User: A phenylalanine on a target helix lies at the heart of this site, ringed by side chains of a 76-residue minibinder. The target is a GCN5 N-acetyltransferase from Alteromonadaceae.

Target: MLIREAQAFDIVDFNRIRNQLSDNTLPDDISISQNCYLNYLTKYGKGWVAMQNNLITGYVICSKKESSIWALFVDQAHHRQGIGSALLTQAINWLNQNGINKVYLSTGQNSQAEHFYQKQGWQKGSLLNNGQVTYSLSTL

Starting binder: SASNAGFVLISRLTKEVLAAATPERIETWLKAGDAIGERFPENRPHIIAMAKYALKVVPFSDENRRRVQELVKKLQ

The two are predicted to dock like this:
Amino acid sequence: MLIREAQAFDIVDFNRIRNQLSDNTLPDDISISQNCYLNYLTKYGKGWVAMQNNLITGYVICSKKESSIWALFVDQAHHRQGIGSALLTQAINWLNQNGINKVYLSTGQNSQAEHFYQKQGWQKGSLLNNGQVTYSLSTL
Amino acid sequence: SASNAGFVLISRLTKEVLAAATPERIETWLKAGDAIGERFPENRPHIIAMAKYALKVVPFSDENRRRVQELVKKLQ
């Protein structure tokens, strides 16, 4: 597994991986525009990709502006190989290097992702109106 | 859409140049970047970002480095 900084040419793979995690219906549109991805990769934060055999198997994007993990997705075929944890560590280290020691995210209530974050030591917060639950991690 | 197809194409061509910067790949990539950036101005920031990254990591000849720099300047 190789981890490298995400670049603009990786954006074509982000929606592919995100859409694989959707059920078998068409995505409801919270489609993330190419410009939105570019802004989060450049202006607002930084991203990384995990690679195996020249294929992107997962990505993380964090936001310095929002002190958050903005996106974390791992290809379903590569789950439970430590890819999500490795990507998350990379993003948190970068945020810490930029003076951010309390990091936030939200994820679907009762999702498999909640279990993952709880195992990583994230603290459960509030239920939001959109069915998301907030989580935080203090690294001090 | 045609704009999205252009974005997909330039992304693929950029990856090909990064993998092996042959004269044919560089020529195809520069021509595509110019044409896509002219026809679909919304793609210009992405093409510029890809070209700037290539300038950082690809050991271009002096001539090809200058051509990539001119493309970036044109698309600004």
């Amino acid at each position: 597994m190789l981890i490298r900084e995400a670049q603009a040419f990786d954006i074509v793979d982000f929606n592919r991986i995100r859409n694989q995690l959707s059920d078998n219906t068409l995505p409801d549109d919270i489609s993330i525009s190419q410009n939105c991805y570019l802004n989060y990769l450049t202006k607002y934060g930084k991203g990384w990709v995990a690679m195996q055999n020249n294929l992107i198997t997962g990505y993380v994007i964090c936001s310095k502006k929002e002190s958050s993990i903005w996106a974390l997705f791992v290809d379903q075929a590569h789950h439970r190989q430590g890819i999500g944890s490795a990507l998350l560590t990379q993003a948190i280290n970068w945020l810490n290097q930029n003076g951010i020691n309390k990091v936030y995210l939200s994820t679907g209530q009762n999702s498999q992702a909640e279990h993952f974050y709880q195992k990583q030591g994230w603290q459960k917060g509030s239920l939001l109106n959109n069915g998301q639950v907030t989580y935080s991690l203090s690294t001090l | 859409s045609a704009s999205n197809a252009g974005f997909v194409l330039i992304s693929r061509l950029t990856k090909e140049v990064l993998a092996a910067a042959t004269p044919e790949r560089i020529e195809t990539w520069l021509k595509a970047g110019d044409a896509i950036g002219e026809r679909f101005p919304e793609n210009r920031p992405h093409i510029i970002a890809m070209a700037k990254y290539a300038l950082k990591v690809v050991p271009f000849s002096d001539e090809n480095r200058r051509r990539v720099q001119e493309l970036v300047k044109k698309l600004q």

How do they meet?

Expert: Every structure and binding outcome here comes from computation, not experiment. Binder helices 1 and 3 surround target Phe9 with Ser11, Thr14, Lys15, Leu18, Met50 and Tyr53. They also reach target Ile11 and Val12, and a helical stretch carrying target Gln34, Asn35 and Leu38. Each trial mutates the binder and is compared with its parent, the best design so far.

User: The first trial changes Glu38 to Ser, at a helix 2 position with no stable target contact. What happens?

Expert: Predicted affinity is about level, so the parent stays. Serine makes no lasting contact either, and binder His46 loses its hydrogen bond to target Asn35 at no evident cost.

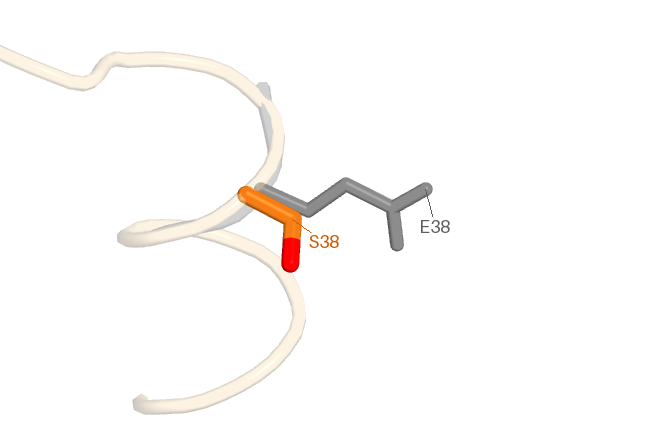
Glu38 to Ser, with the old side chain gray and the new orange; target residues, blue elsewhere, are too distant to draw. Here and below, any dashes link polar atoms that lie close in one sampled model; the text goes by what most predictions agree on, which may be fewer bonds.

User: What about Tyr53 to Glu? This helix 3 tyrosine lies against target Gln7 and Phe9.

Expert: Predicted affinity decreases sharply, and no reliable binding mode emerges. A charged carboxylate is probably a poor substitute for a ring beside target Phe9.

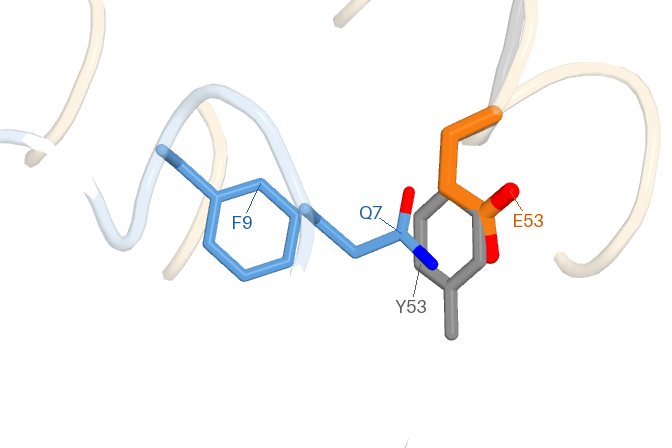
Tyr53 to Glu, with target Gln7 and Phe9.

User: And Leu18 to Arg with Glu42 to Ser? The helix 1 leucine touches target Phe9, while the helix 3 glutamate grazes target Asn35.

Expert: The pair scores far below the parent and cannot be placed with confidence. A charge beside the target's ring is a plausible cause, though neither mutation is isolated.

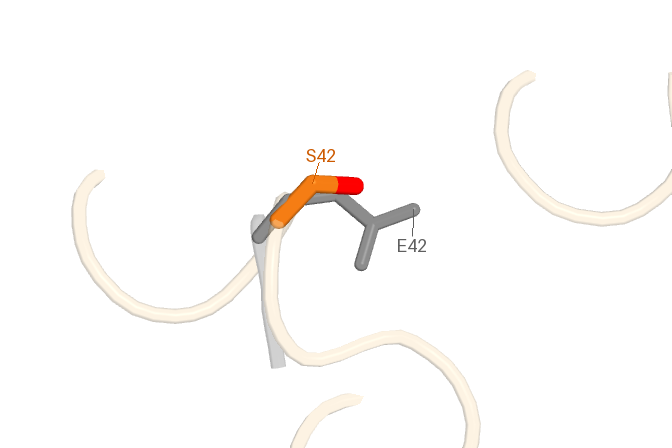
Glu42 to Ser, with no target residue close enough to draw.

User: Next come Pro45 to Tyr and Tyr53 to Phe, both on helix 3. The proline brushes target Leu38, and Tyr53 meets target Gln7 and Phe9.

Expert: Predicted affinity decreases. Binder Tyr45 rests on target Leu38 and Phe53 keeps both partners, so the contacts do not explain the loss.

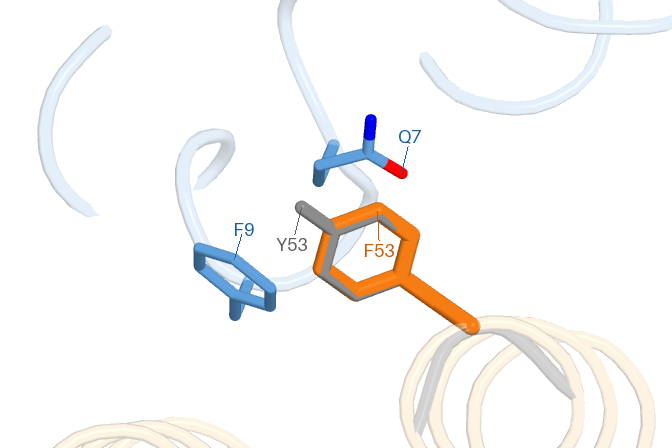
Tyr53 to Phe beside target Gln7 and Phe9, with the old binder overlaid on the new pose.

User: How does Ala49 to Tyr fare? This helix 3 alanine lightly touches target Ala8 and Leu38.

Expert: It scores far below the parent, with no dependable pose. The gap probably cannot hold so large a ring.

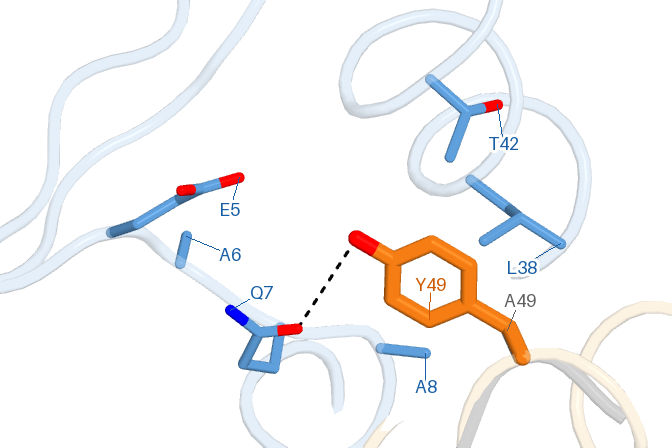
Ala49 to Tyr, with target residues including Ala8, Leu38 and Thr42.

User: Binder Lys15, on helix 1, leans on target Phe9 and forms a salt bridge with target Asp13. What does Lys15 to Leu do?

Expert: It decreases predicted affinity. Leucine still meets the ring but cannot pair with the aspartate, which likely accounts for the drop.

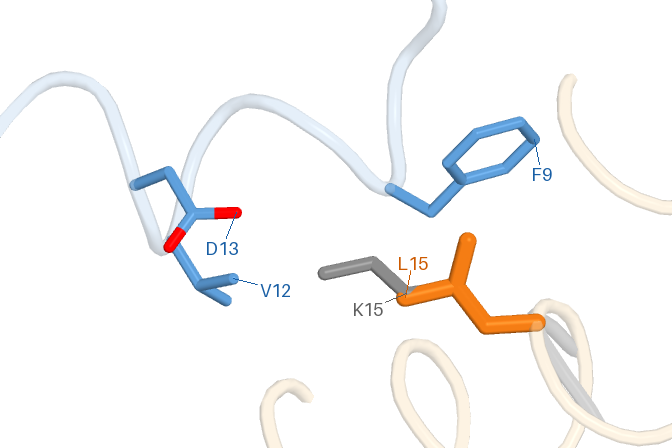
Lys15 to Leu, with target Phe9, Val12 and Asp13.

User: And Phe7 to Lys? This helix 1 ring covers target Ile11, Val12 and Gln34.

Expert: Predicted affinity decreases greatly, and the binder's placement becomes uncertain. The largely nonpolar patch presumably suits a ring better than a flexible, charged chain.

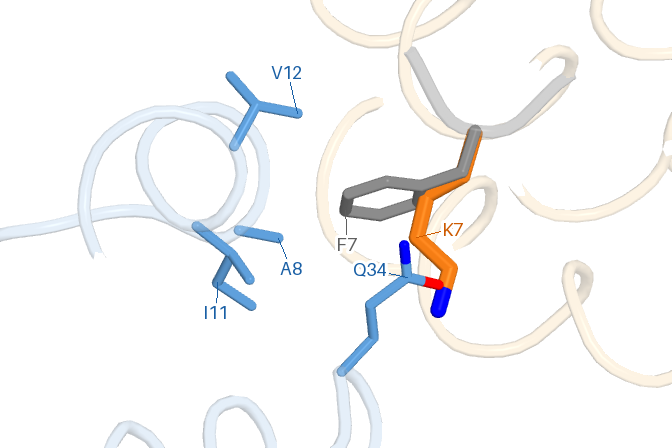
Phe7 to Lys, overlaid on the earlier pose, with target Ala8, Ile11, Val12 and Gln34.

User: What about Glu42 to Asn with Tyr53 to Phe? The glutamate skims target Asn35, and the tyrosine contacts target Gln7 and Phe9.

Expert: This scores about even with the parent, which stays. Both replacements keep those contacts. The tyrosine hydroxyl thus seems dispensable, pointing to Pro45 to Tyr as the likelier problem in the earlier pair.

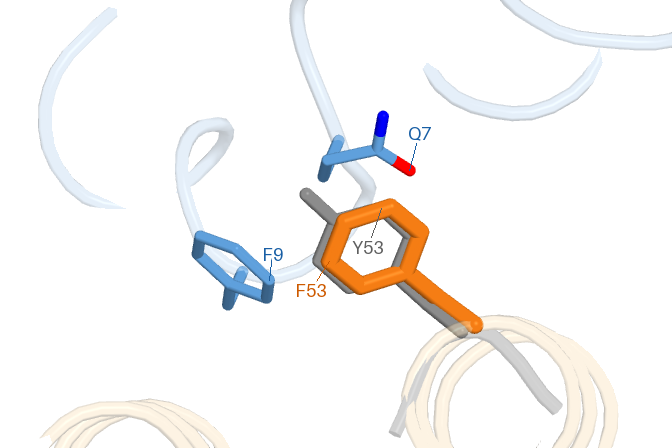
Tyr53 to Phe, with target Gln7 and Phe9.

User: Suppose Leu18 to Val accompanies Ala49 to Pro. The leucine reaches target Phe9, and the alanine brushes target Ala8 and Leu38.

Expert: Predicted affinity is essentially unchanged, and neither mutation is kept. Valine loses steady contact with the ring, suggesting that this contact is optional. Compact proline preserves alanine's light touch.

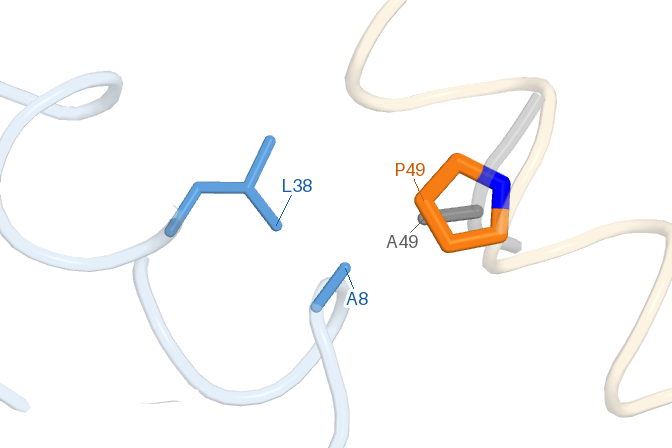
Ala49 to Pro, with target Ala8 and Leu38.

User: And Leu18 to Glu with Met50 to Ile? Both original residues touch target Phe9, and the helix 3 methionine also meets target Ala8.

Expert: Together they score far below the parent, leaving no trustworthy pose. Either charge near the ring or a stiffer, branched replacement for methionine could be responsible.

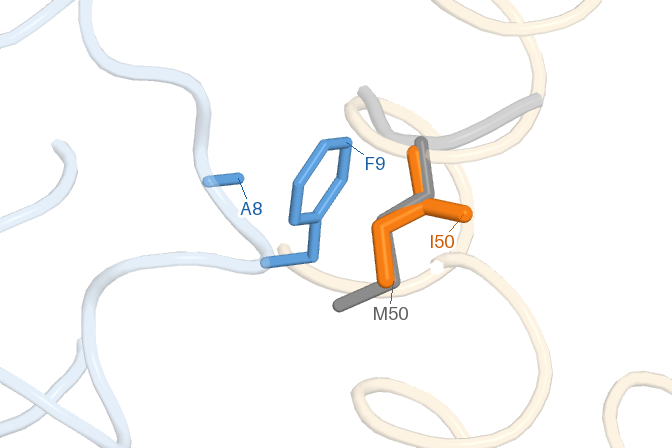
Met50 to Ile, with target Ala8 and Phe9.

User: On helix 1, how about Asn4 to Val and Lys15 to His? The asparagine hydrogen-bonds to target Gln34, and the lysine engages target Phe9 and Asp13.

Expert: Predicted affinity decreases, and the pose is uncertain. Valine's side chain cannot hydrogen-bond and histidine is mostly uncharged, so either polar link may suffer.

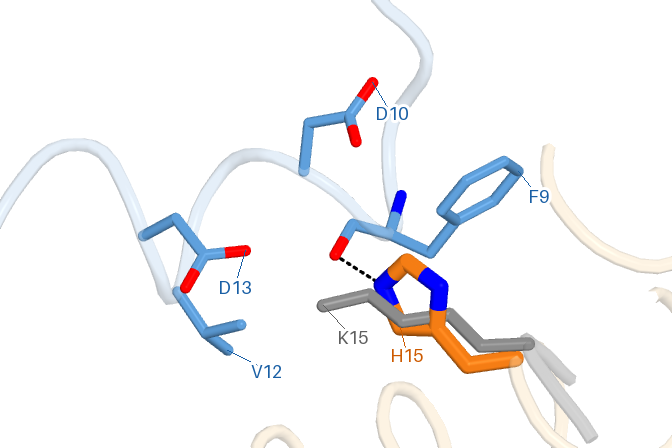
Lys15 to His, with target Phe9, Asp10, Val12 and Asp13.

User: What follows from His46 to Trp? This helix 3 histidine sits against target Gln34, Asn35 and Leu38, hydrogen-bonding to that asparagine and the glutamine's backbone.

Expert: Predicted affinity increases, making this the new parent. Tryptophan gives up those hydrogen bonds and lies on target Leu38 and Thr42, while binder Val8 gains contact with target Val12. Nonpolar packing appears more valuable here than histidine's polar links.

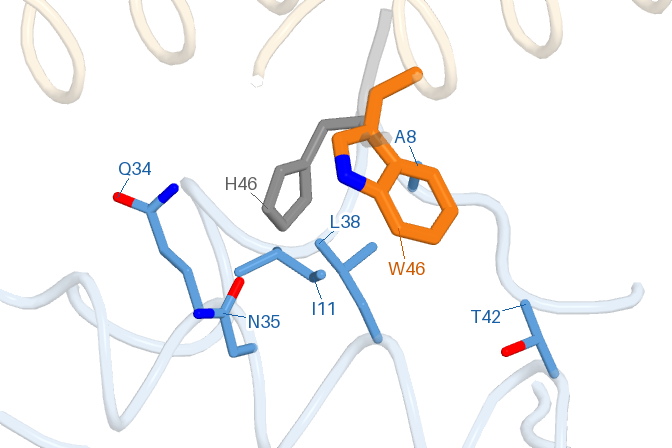
His46 to Trp, with target residues including Gln34, Asn35, Leu38 and Thr42.

User: Then Trp46 to Leu with Pro59 to Asn? The tryptophan covers target Leu38 and Thr42, and the proline sits in a loop without steady target contact.

Expert: The pair scores far above the parent, and both mutations carry forward. Leucine nestles against target Gln34 and Leu38, and the backbone of binder Glu42 gains a hydrogen bond to target Asn35. The binder's Val8 contact and Lys15 salt bridge disappear. Since binder Asn59 makes no lasting contact, a better fit by leucine is the likelier explanation, but the effects are not separated.

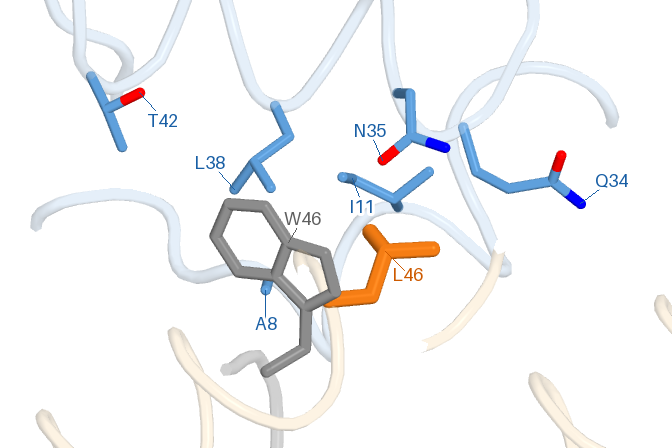
Trp46 to Leu, with target residues including Gln34, Asn35, Leu38 and Thr42.

User: What about Ala20 to Lys, at a loop position with no regular target partner?

Expert: Predicted affinity holds steady, and the parent stays. Lysine finds no partner either, which probably explains the indifference.

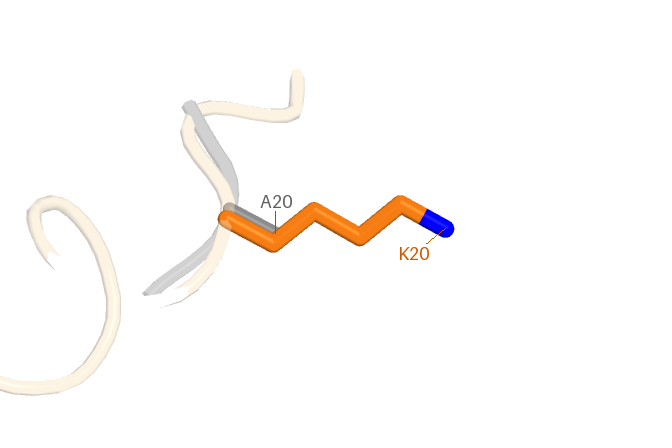
Ala20 to Lys, with no target residue near enough to show.

User: And Glu42 to Asp, where the binder's backbone bonds to target Asn35?

Expert: It scores level with the parent and is not adopted. The bond persists, presumably because it does not depend on side-chain length.

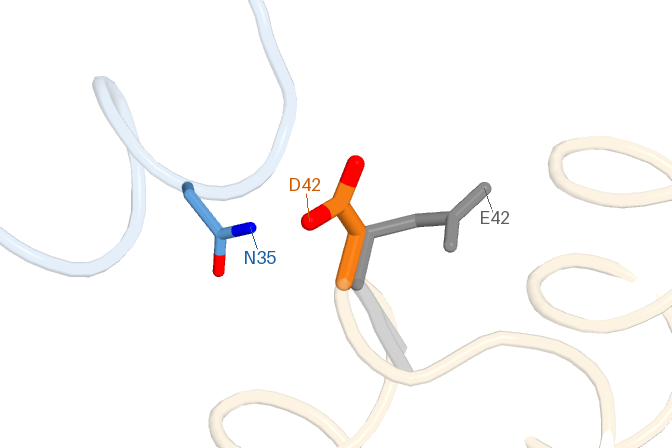
Glu42 to Asp, with target Asn35.

User: How does Leu46 to Phe compare? The leucine contacts target Gln34 and Leu38.

Expert: It scores below the parent. Phenylalanine keeps those partners and adds target Ile11 and Asn35, but binder Glu42 loses its backbone hydrogen bond. That bond is also absent with tryptophan, so a bulky ring may hinder the neighboring backbone's approach.

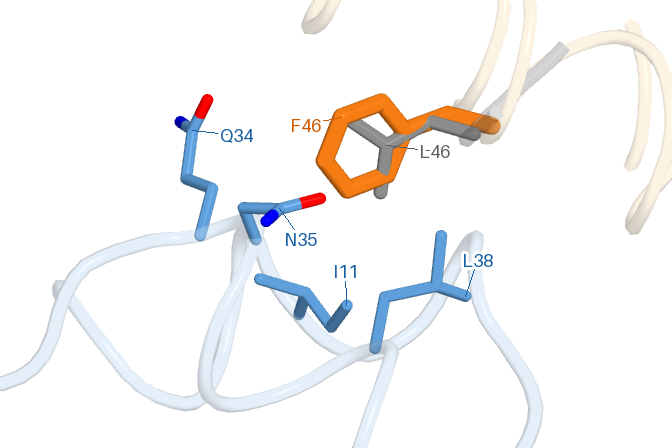
Leu46 to Phe, with target Ile11, Gln34, Asn35 and Leu38.

User: What if Ala20 to Lys and Glu38 to Ser are combined? Neither original residue consistently touches the target.

Expert: Predicted affinity barely moves, and the parent remains. As in their separate trials, neither replacement engages the target.

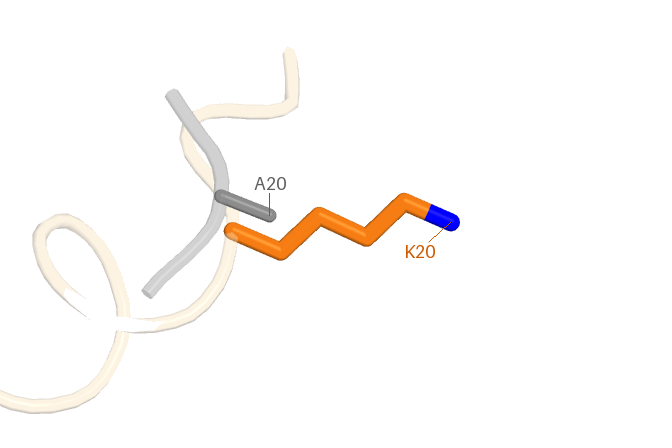
Ala20 to Lys, with no target residue within drawing range.

User: And Ser11 to Phe with Tyr53 to Phe? The helix 1 serine touches target Phe9, and the tyrosine meets target Gln7 and Phe9.

Expert: Predicted affinity decreases steeply, with no reliable placement. Because Phe53 is tolerated in an earlier pair, crowding at binder position 11 is the stronger suspect.

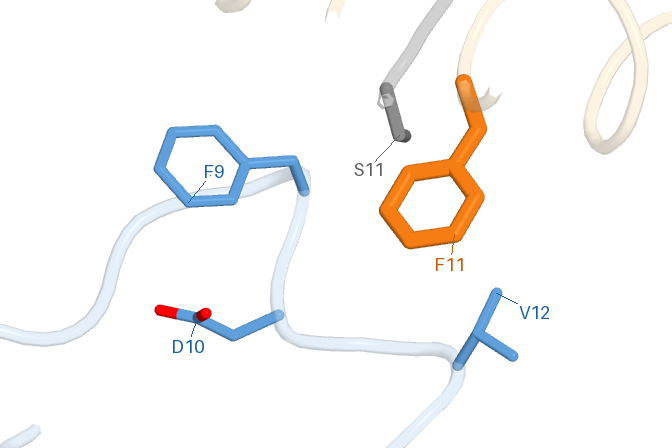
Ser11 to Phe, with target Phe9, Asp10 and Val12.

User: What about Phe7 to Leu with Met50 to Gln? The ring spans target Ile11, Val12 and Gln34, and the methionine lies on target Ala8 and Phe9.

Expert: This scores far below the parent. Leucine retains only target Gln34, while glutamine keeps methionine's partners. Binder Thr14 loses target Phe9, although binder Ser11 gains target Val12 and binder Leu46 gains target Ile11 and Asn35. Poorer coverage by leucine, a polar amide on nonpolar surface, or both may be responsible.

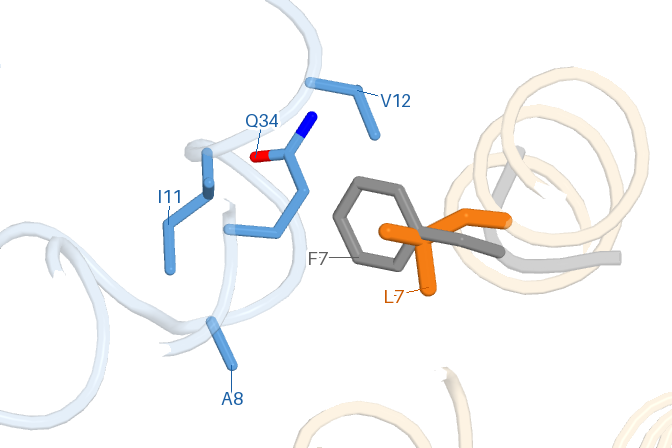
Phe7 to Leu, with target Ala8, Ile11, Val12 and Gln34.

User: Which design comes out best overall?

Expert: The one carrying His46 to Leu, reached through tryptophan, and Pro59 to Asn. Its predicted affinity is far above the starting binder's, and its interface is modelled with confidence.

Final binder: SASNAGFVLISRLTKEVLAAATPERIETWLKAGDAIGERFPENRPLIIAMAKYALKVVNFSDENRRRVQELVKKLQ

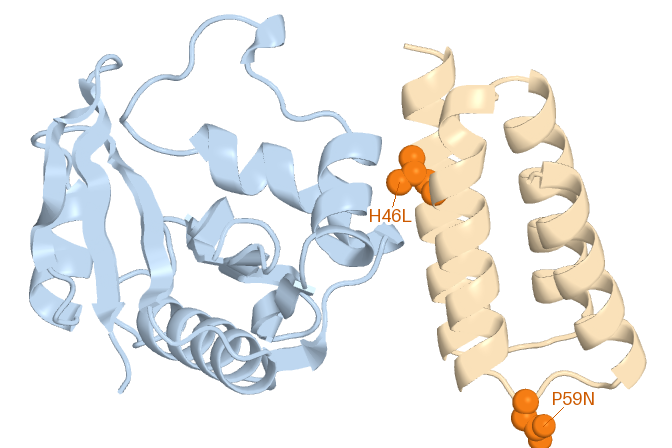
The final complex, with the target pale blue, the binder pale orange and the changed side chains, Leu46 and Asn59, as orange spheres.

User: What does this target want from a binder?

Expert: The predictions favor a snug, largely nonpolar enclosure for target Phe9, with an aromatic ring at binder position 53 and, judging from paired mutations, methionine at 50 and a small residue at 11. Binder Thr14, Lys15 and Leu18 complete the rim. Lysine scores above leucine at 15, although its salt bridge is absent from the final design.

Nearby, they favor binder Phe7 over target Ile11 and Val12, and a medium-sized aliphatic residue at binder position 46 against target Gln34 and Leu38. Binder position 49, also against that leucine, is best kept compact. Binder Asn4 and the backbone at 42 supply hydrogen bonds to target Gln34 and Asn35.

The binder substitutions to avoid are lysine at 7, glutamate at 53 and probably any charge at 18, along with bulky rings at 49, in place of Leu46, and probably at 11 and 45.